# Antibody variants against a DUF2283 domain-containing protein

The target is a DUF2283 domain-containing protein from Bacillales: MCHDHKKDFLKNLPVNYPLGVVYLNGVPVRVSTFLNQNHETGLAYFMDEEGQAVVIDIAKIDGIGFGETEVG

The starting antibody Fv, numbered sequentially along its heavy (H:) and light (L:) chains, is: VH: QVQLVQSGAEVKKPGSSVKVSCKASGGDFNRITISWVRQAPGQGLEYLGEVLVVFGVTNYNKKFKGRVTITADKSTSTAYMELSSLRSEDTAVYYCARQPIIEPGSTDRDLYWGQGTMVTVSS VL: DVVMTQSPLSLPVTLGQPASISCRSSQSGPDRILKATFNWFQQRPGQSPRRLIYKASERDSGVPDRFSGSGSGTDFTLKISRVEAEDVGVYYCMQYLEGQRTFGQGTKLEIK

A model of the two together, with the target as the first chain:
């Protein structure tokens, strides 16, 4: 998925939409829900499995997996 | 230096509301979550809820059924917890706590606590 | 509703001896999730709470290595290898499940 489609995809997600993993340069980061994104800073915010908020630069996202996906 | 300073003790009558403040200093207020926990005298800890400051997104303990409202004022770097329809069972020390928003690759997970605010509800 | 059950509720210990505190979660689930969401807190007399352990076994910053956490399934344990005077206080387990943070009832550790 290219960078432009990532921003459009995230824009259409509801708050608290369930996820499983976000890939950063092929490295999986386990997350449970999408919280929101800041269009001005290009940052996306997630709740992880520990119950902690996580912030990720959208430009560094390689992909998004839903549910329980294979994690290395 | 990260610091959380809470408002002073309060004495309230049943049926009223209380609003406790938690002023954060040292760090970026938009990069934290503020959580609220209470402890009745001689009792254990009880989670009330939290706010992700950057968006004002909240999560609440369902036990309170809308009696708890948590907000954040970015201009003053202050979070608030308001508890309505007070009962004597709400007598407790109320703590705020600050957690950083996690950045992948960062090891900063430091949890800082306010000093606590005693709220006494009596007729 | 998730219930966290600690035992013992009162734990008198001789200085320098080991101590062990158990916590059971009422919520079953995948082992990875139950561990990832599990925490231990300490509250010394007259102080605000302090996190000791997160992810069931990871020590928080500045926590001495005499504290260790472990667990499998719904059963978790906090161990103190050699109790020191500063360890007096109440210990709470806490778990984040289904968007809720639930504390155990606490274990009061005292020096006898």
């Amino acid at each position: 998925m290219c960078h432009d489609h990532k921003k459009d995809f995230l824009k259409n997600l509801p708050v608290n939409y369930p996820l499983g993993v976000v890939y950063l340069n092929g490295v999986p980061v386990r997350v449970s829900t999408f919280l929101n994104q800041n269009h001005e800073t290009g940052l996306a915010y997630f709740m992880d499995e520990e119950g902690q908020a996580v912030v990720i630069d959208i430009a560094k996202i390689d992909g998004i997996g839903f549910g329980e996906t294979e994690v290395g | 230096q990260v610091q959380l300073v809470q408002s002073g003790a309060e004495v309230k009558k049943p049926g009223s509301s209380v609003k406790v403040s938690c002023k954060a200093s040292g760090g970026d207020f938009n990069r934290i979550t503020i959580s609220w926990v209470r402890q009745a005298p001689g009792q254990g800890l009880e989670y009330l809820g939290e706010v992700l400051v950057v968006f004002g997104v909240t999560n609440y303990n369902k036990k309170f059924k809308g009696r708890v409202t948590i907000t954040a004022d970015k201009s003053t770097s202050t979070a608030y917890m308001e508890l309505s329809s007070l009962r004597s069972e709400d007598t407790a020390v109320y703590y705020c706590a600050r957690q950083p928003i996690i950045e992948p690759g960062s090891t900063d997970r430091d949890l800082y606590w306010g000093q606590g605010t005693m709220v006494t509800v009596s007729s | 509703d998730v219930v966290m059950t600690q035992s013992p509720l009162s734990l008198p210990v001789t200085l320098g001896q080991p101590a062990s505190i158990s916590c059971r979660s009422s919520q079953s689930g995948p082992d990875r999730i139950l561990k990832a969401t599990f925490n231990w807190f300490q509250q010394r007399p007259g102080q605000s709470p302090r996190r000791l352990i997160y992810k069931a076994s990871e020590r928080d910053s500045g926590v001495p290595d005499r504290f260790s956490g472990s667990g499998s399934g719904t059963d978790f344990t906090l161990k103190i290898s050699r109790v020191e005077a500063e360890d007096v206080g109440v210990y709470y387990c806490m778990q984040y499940l289904e968007g809720q943070r639930t504390f155990g009832q606490g274990t009061k550790l005292e020096i006898k």

Every structure and outcome here is a computed prediction, untested by experiment.

Round 1. What happens when the light chain takes L:T37Y in CDR-L1 and L:K55H in CDR-L2? The variant ranks far lower, so the start remains the working design. L:Thr37 only grazes the target's Glu49 and Glu50, while L:Lys55 forms a salt bridge with Glu50. Tyrosine may crowd this acidic loop, and histidine gives up most of the positive charge, but the variant cannot be placed reliably and neither replacement can be singled out.

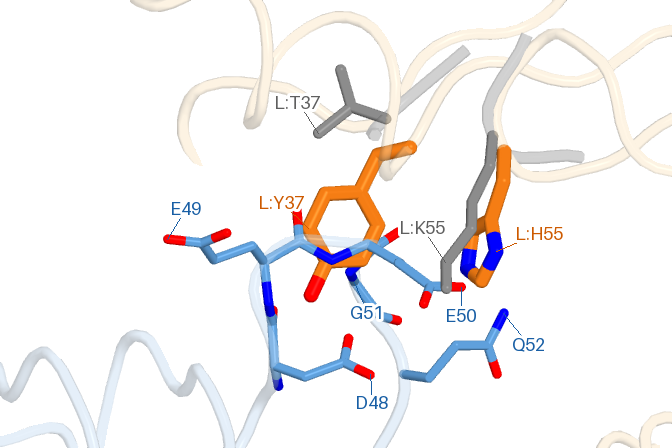
L:T37Y and L:K55H, laid onto the earlier pose near target Glu49 and Glu50, with old side chains gray, new ones orange and target residues blue. Throughout, dashed lines are the polar contacts of just the one model drawn; the discussion ignores those that don't recur across predictions.

Round 2. How does L:Y96P fare in CDR-L3? It comes out behind in the prediction and is dropped. The tyrosine rests against target Glu50 and Gly51, whereas proline hardly reaches Glu50. The L:Lys55 salt bridge and the contact of L:Ile33 with target Glu49 also go, despite some gains in the heavy chain. Proline's rigid backbone may unsettle the light chain's fit.

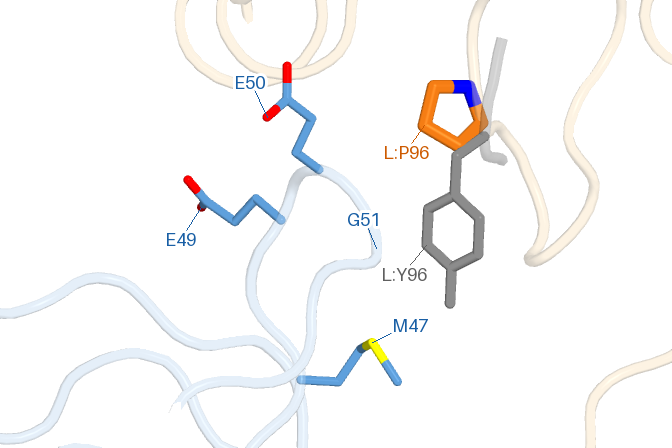
L:Y96P beside target Met47, Glu49, Glu50 and Gly51.

Round 3. And H:Q99L, near the base of CDR-H3? This ranks far lower and is set aside. H:Gln99 makes a hydrogen bond to target Gln52, which leucine's hydrocarbon side chain cannot do. Losing that polar match is a plausible cause, though there is no dependable model of the new complex to inspect.

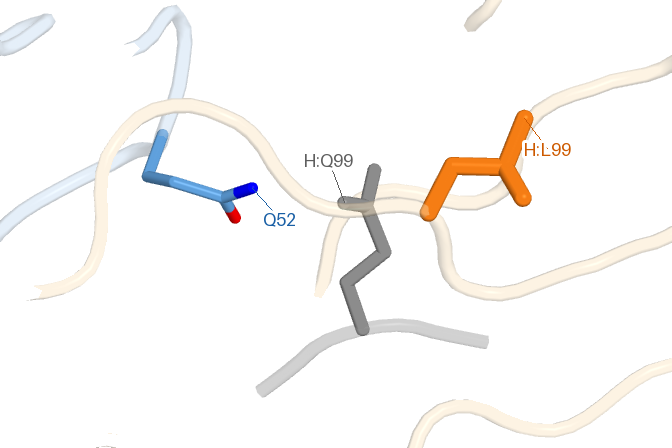
H:Q99L, laid onto the earlier pose, with target Gln52.

Round 4. What does H:I101V do further along that loop? It comes out ahead and enters the working design. Like isoleucine, valine sits against the target's Tyr45, Ala53, Val54 and Val55, all in strands. Nearby, H:Gln99 settles against target Gln52 and H:Pro104 reaches target Val29. The smaller side chain may let the loop seat more closely while covering the same hydrophobic patch.

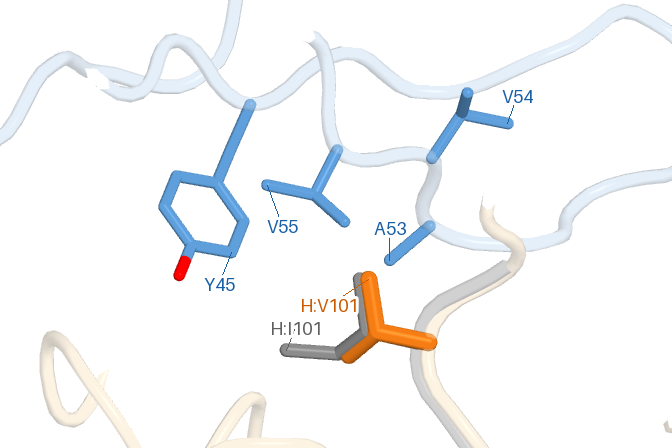
H:I101V with target Tyr45, Ala53, Val54 and Val55.

Round 5. Where does L:I33Y in CDR-L1 land when paired with the framework replacement L:Y54K? The pair ranks lower and is not kept. L:Ile33 touches target Glu49 and L:Tyr54 skims Glu50, but neither new residue holds a steady contact. CDR-H3 also loses the salt bridge from H:Arg109 to target Glu50 and the contact of H:Pro104 with target Val29. These losses may explain the drop, and either replacement could be responsible.

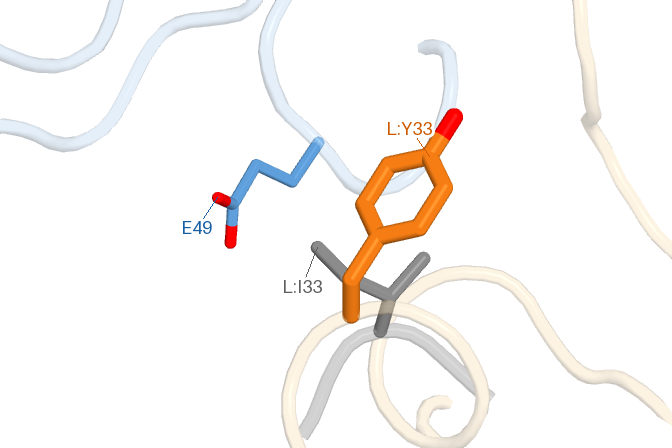
L:I33Y near target Glu49.

Round 6. What about a larger ring in CDR-H2, H:F55W, together with L:Y96T? The ranking is about the same, and neither is carried forward. Tryptophan covers target Asn36, Gln37, Asn38 and Tyr45, as phenylalanine does. Threonine keeps target Glu50 but gives up Gly51. The L:Lys55 salt bridge disappears while L:Arg101 gains a hydrogen bond to the backbone of target Glu50, so gains and losses may cancel.

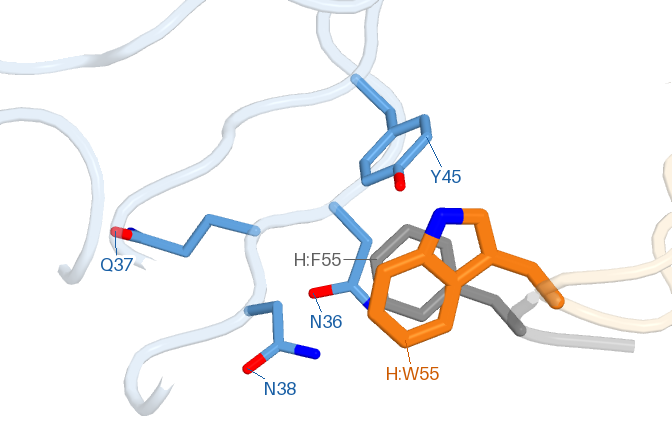
H:F55W with target Asn36, Gln37, Asn38 and Tyr45.

Round 7. How does L:R32W, trading charge for an aromatic ring in CDR-L1, compare? It falls behind in the prediction, so arginine stays. L:Arg32 lies against the target's like-charged Arg30, but also forms salt bridges with its Glu49 and Glu68. Tryptophan instead lies along target Arg30, Glu68, Thr69 and Glu70, and H:Phe55 loses target Gln37 and Asn38. The salt bridges appear to be worth more than relief from the repulsion.

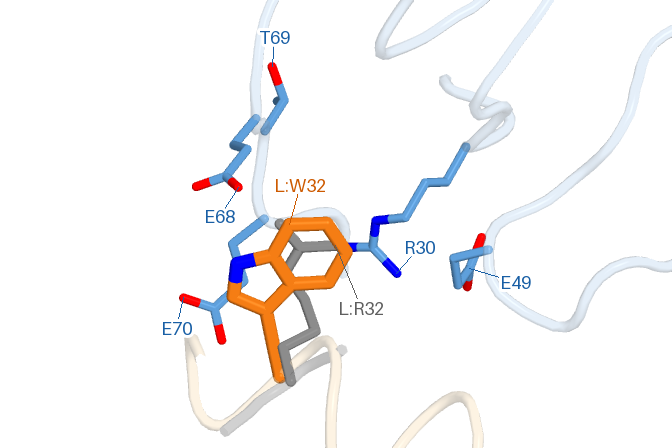
L:R32W among target Arg30, Glu49, Glu68, Thr69 and Glu70.

Round 8. What follows from two smaller side chains, L:T37S and L:D60A? The pair ranks higher, and both join the working design. Serine grazes target Glu49 and Glu50 as threonine does, and neither L:Asp60 nor L:Ala60, in CDR-L2, has a steady target contact, so the local contacts do not explain the gain. Further off, H:Leu52 now meets target Leu35 and Tyr45, and H:Val57 meets target Val15, while some CDR-H3 and CDR-L1 contacts lapse. A shift in how the antibody sits is one possible reason.

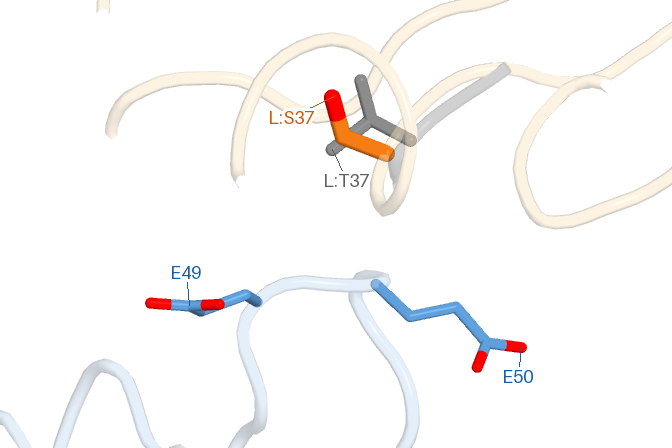
L:T37S beside target Glu49 and Glu50.

Round 9. How does CDR-H3 respond to H:V101W with H:D108L? The variant comes out far behind and is discarded. Tryptophan keeps target Tyr45, Ala53 and Val55 but loses target Val54, and the antibody's own H:Val54 parts from Tyr45. Neither H:Asp108 nor H:Leu108 steadily touches the target. The big ring may hold the loop off the strand, though losing the aspartate could also alter the loop's shape.

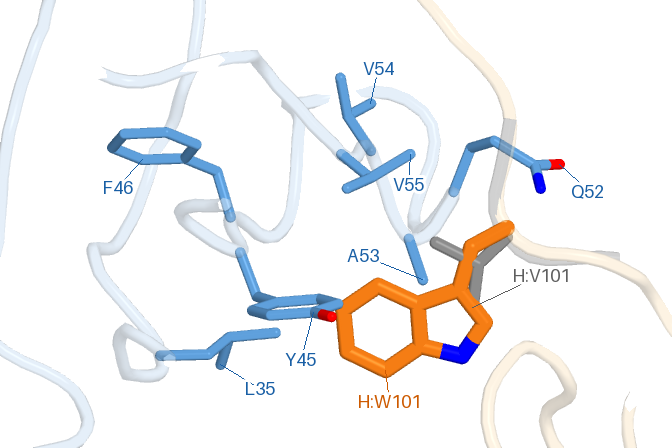
H:V101W with target Tyr45, Ala53, Val54, Val55 and their neighbours.

Round 10. What does H:V54F change in CDR-H2? The prediction puts it about level, and valine stays. Phenylalanine contacts target Asn38 in place of Tyr45, which H:Leu52 also loses. The added bulk seems to move contacts around without improving the fit.

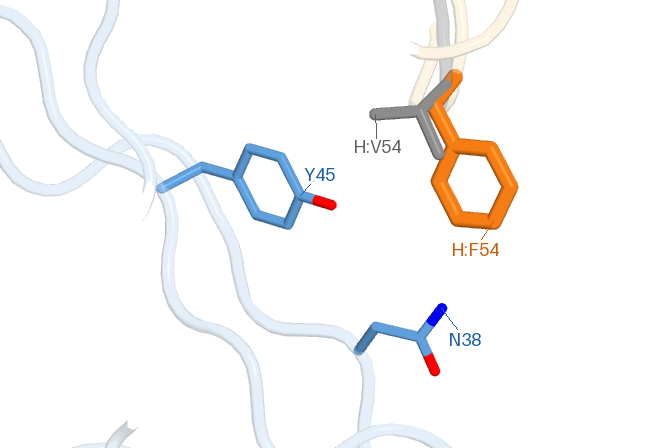
H:V54F with target Asn38 and Tyr45.

Round 11. Where does H:I102V in CDR-H3 rank? It ranks higher and becomes the working design. Both residues lie against target Gln52 and form backbone hydrogen bonds with target Ala53 and Val55, as neighbouring strands do. L:Ile33 regains target Glu49, while H:Pro104 loses target Val54. These contacts offer no clear explanation, although valine may suit the extended backbone while needing less room.

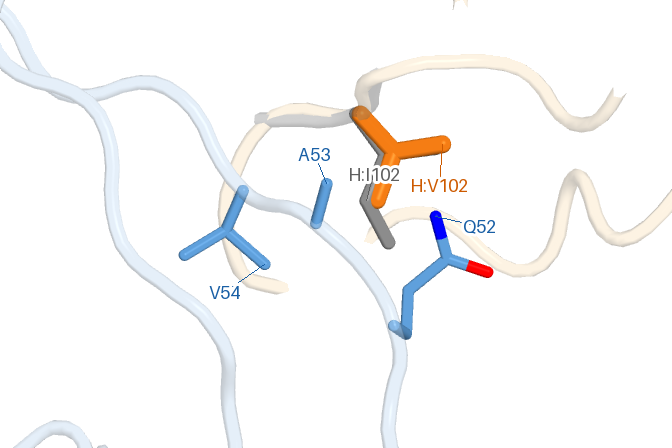
H:I102V alongside target Gln52, Ala53 and Val54.

Round 12. What if CDR-H2 takes H:F55P? The result is behind the working design, which keeps phenylalanine. Proline still meets target Asn36 and Tyr45 but no longer Gln37 or Asn38. Its neighbours rearrange too, with H:Val54 leaving target Tyr45 and H:Val57 leaving target Val15. A broad aromatic ring probably covers this surface better, and proline may also bend the loop.

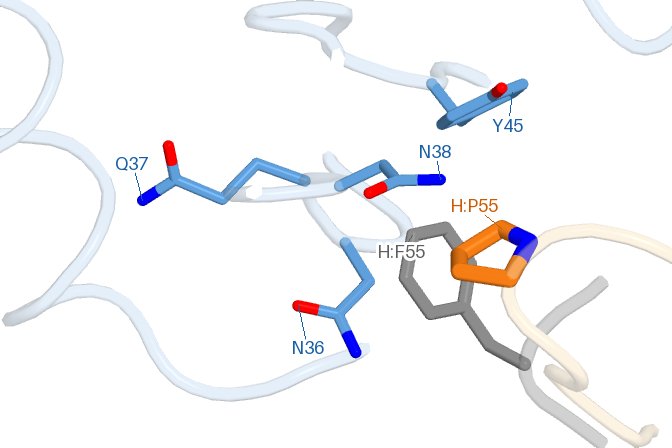
H:F55P with target Asn36, Gln37, Asn38 and Tyr45.

Round 13. Does removing a side chain with L:S37G matter? The ranking hardly moves, and serine is retained. Both residues make only glancing contact with target Glu49 and Glu50. L:Ala36 and L:Tyr96 take over from L:Ile33 against Glu49, while L:Tyr96 leaves target Met47. The serine hydroxyl seems to contribute little.

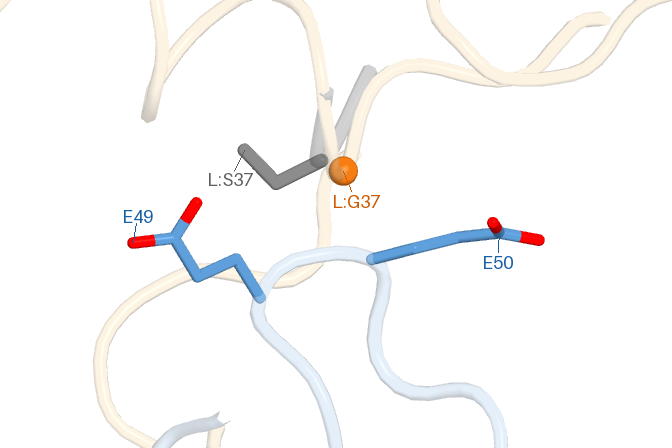
L:S37G beside target Glu49 and Glu50.

Round 14. How does the smaller, more polar side chain of L:I33T fare? It comes out roughly even and is not adopted. Isoleucine's contact with target Glu49 fades to a light touch, and the salt bridge from L:Lys55 to target Glu50 is lost. Neither interaction appears decisive here.

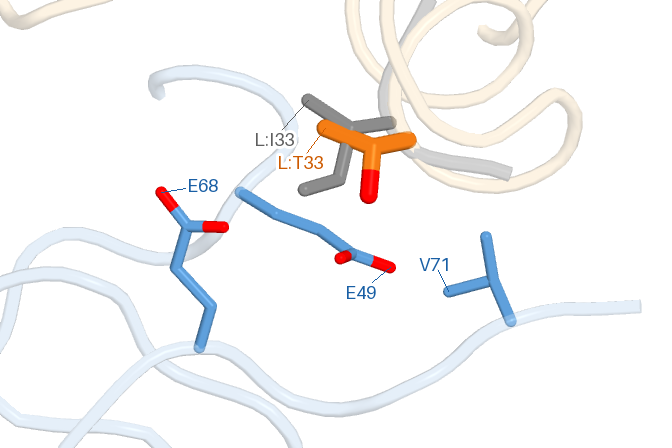
L:I33T near target Glu49, Glu68 and Val71.

Round 15. And L:Y54F, which removes a framework hydroxyl? It ranks alongside the working design, which stays as it is. Either ring just skims target Glu50, suggesting little role for the hydroxyl. Once again the L:Lys55 salt bridge goes without an evident cost.

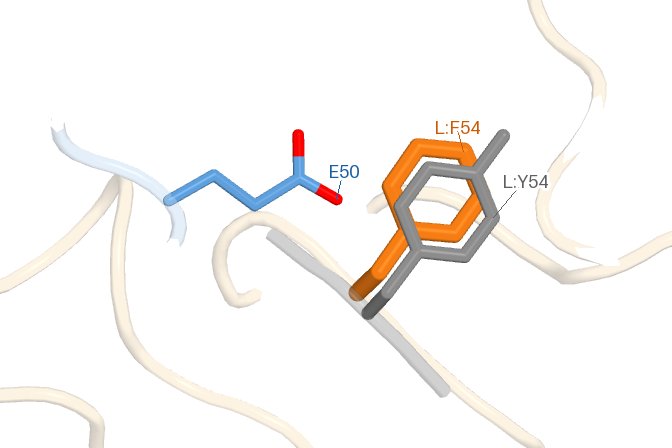
L:Y54F beside target Glu50.

Round 16. What comes of two leucines, H:V102L and L:R32L? Together they rank far lower and are dropped. H:Leu102 keeps valine's contact with target Gln52 and its backbone bonds to Ala53 and Val55, though H:Arg109 loses Gln52. L:Leu32 gives up the salt bridges to target Glu49 and Glu68 and merely brushes Val71. The lost charge is the likelier cause, in line with round 7, but the two replacements are not tested separately.

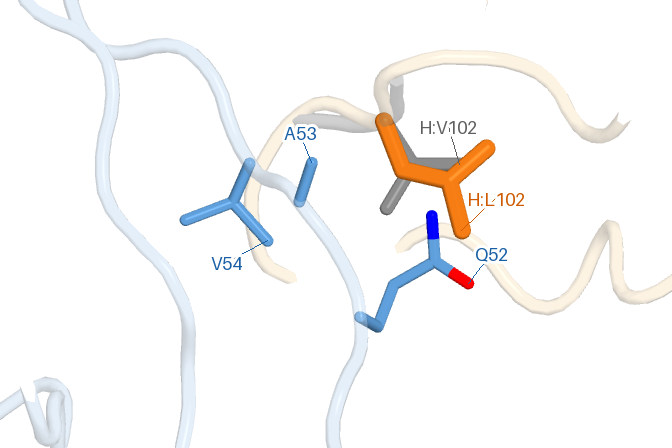
H:V102L alongside target Gln52, Ala53 and Val54.

Round 17. What difference does L:I33H make? The two designs come out about level, so isoleucine remains. Histidine rests against target Glu49 just as isoleucine does, which suggests that this contact does not require a hydrophobic side chain.

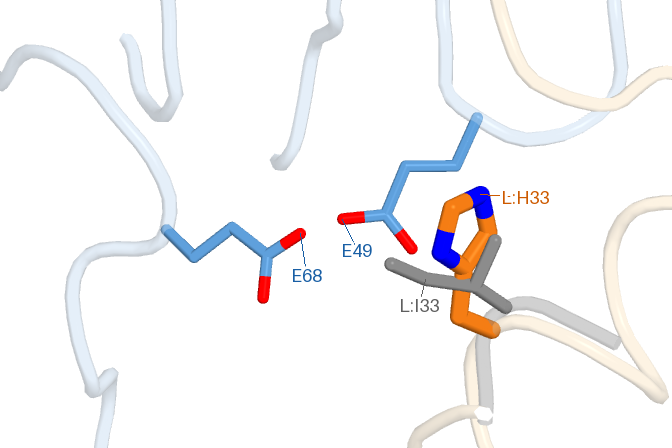
L:I33H near target Glu49 and Glu68.

The best design overall carries H:I101V, H:I102V, L:T37S and L:D60A, and ranks far higher than the start in the prediction: VH: QVQLVQSGAEVKKPGSSVKVSCKASGGDFNRITISWVRQAPGQGLEYLGEVLVVFGVTNYNKKFKGRVTITADKSTSTAYMELSSLRSEDTAVYYCARQPVVEPGSTDRDLYWGQGTMVTVSS VL: DVVMTQSPLSLPVTLGQPASISCRSSQSGPDRILKASFNWFQQRPGQSPRRLIYKASERASGVPDRFSGSGSGTDFTLKISRVEAEDVGVYYCMQYLEGQRTFGQGTKLEIK

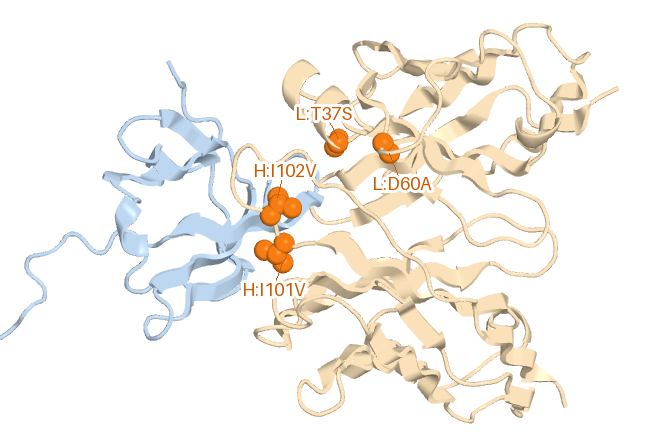
The whole final complex, with the target pale blue, the antibody pale orange and the side chains that differ from the start as orange spheres.

What, then, does this target want from a binder? The predictions favor a CDR-H3 that pairs its backbone with the target strand at Ala53 and Val55, with compact valines preferred to isoleucines at H:101 and H:102. Around them, H:Gln99 supplies a polar partner for target Gln52, and H:Pro104 covers target Leu24, Val29 and Ile56. In CDR-H2 they favor an aromatic ring at H:55, spanning target Asn36 to Asn38 and Tyr45, with hydrophobic neighbours reaching Leu35 and Val15.

The target's acidic loop residues are modelled as pairing with positive charge: L:Arg32 with Glu49 and Glu68, and H:Arg109 with Glu50. The L:Lys55 salt bridge seems more dispensable, L:33 tolerates threonine or histidine, and L:37 does equally well with serine or glycine. The predictions advise against proline at H:55 or L:96, leucine at H:99 and an uncharged, hydrophobic residue at L:32. Large rings at H:101 and L:37 also look best avoided, as does L:I33Y with L:Y54K, though that evidence comes only from paired replacements.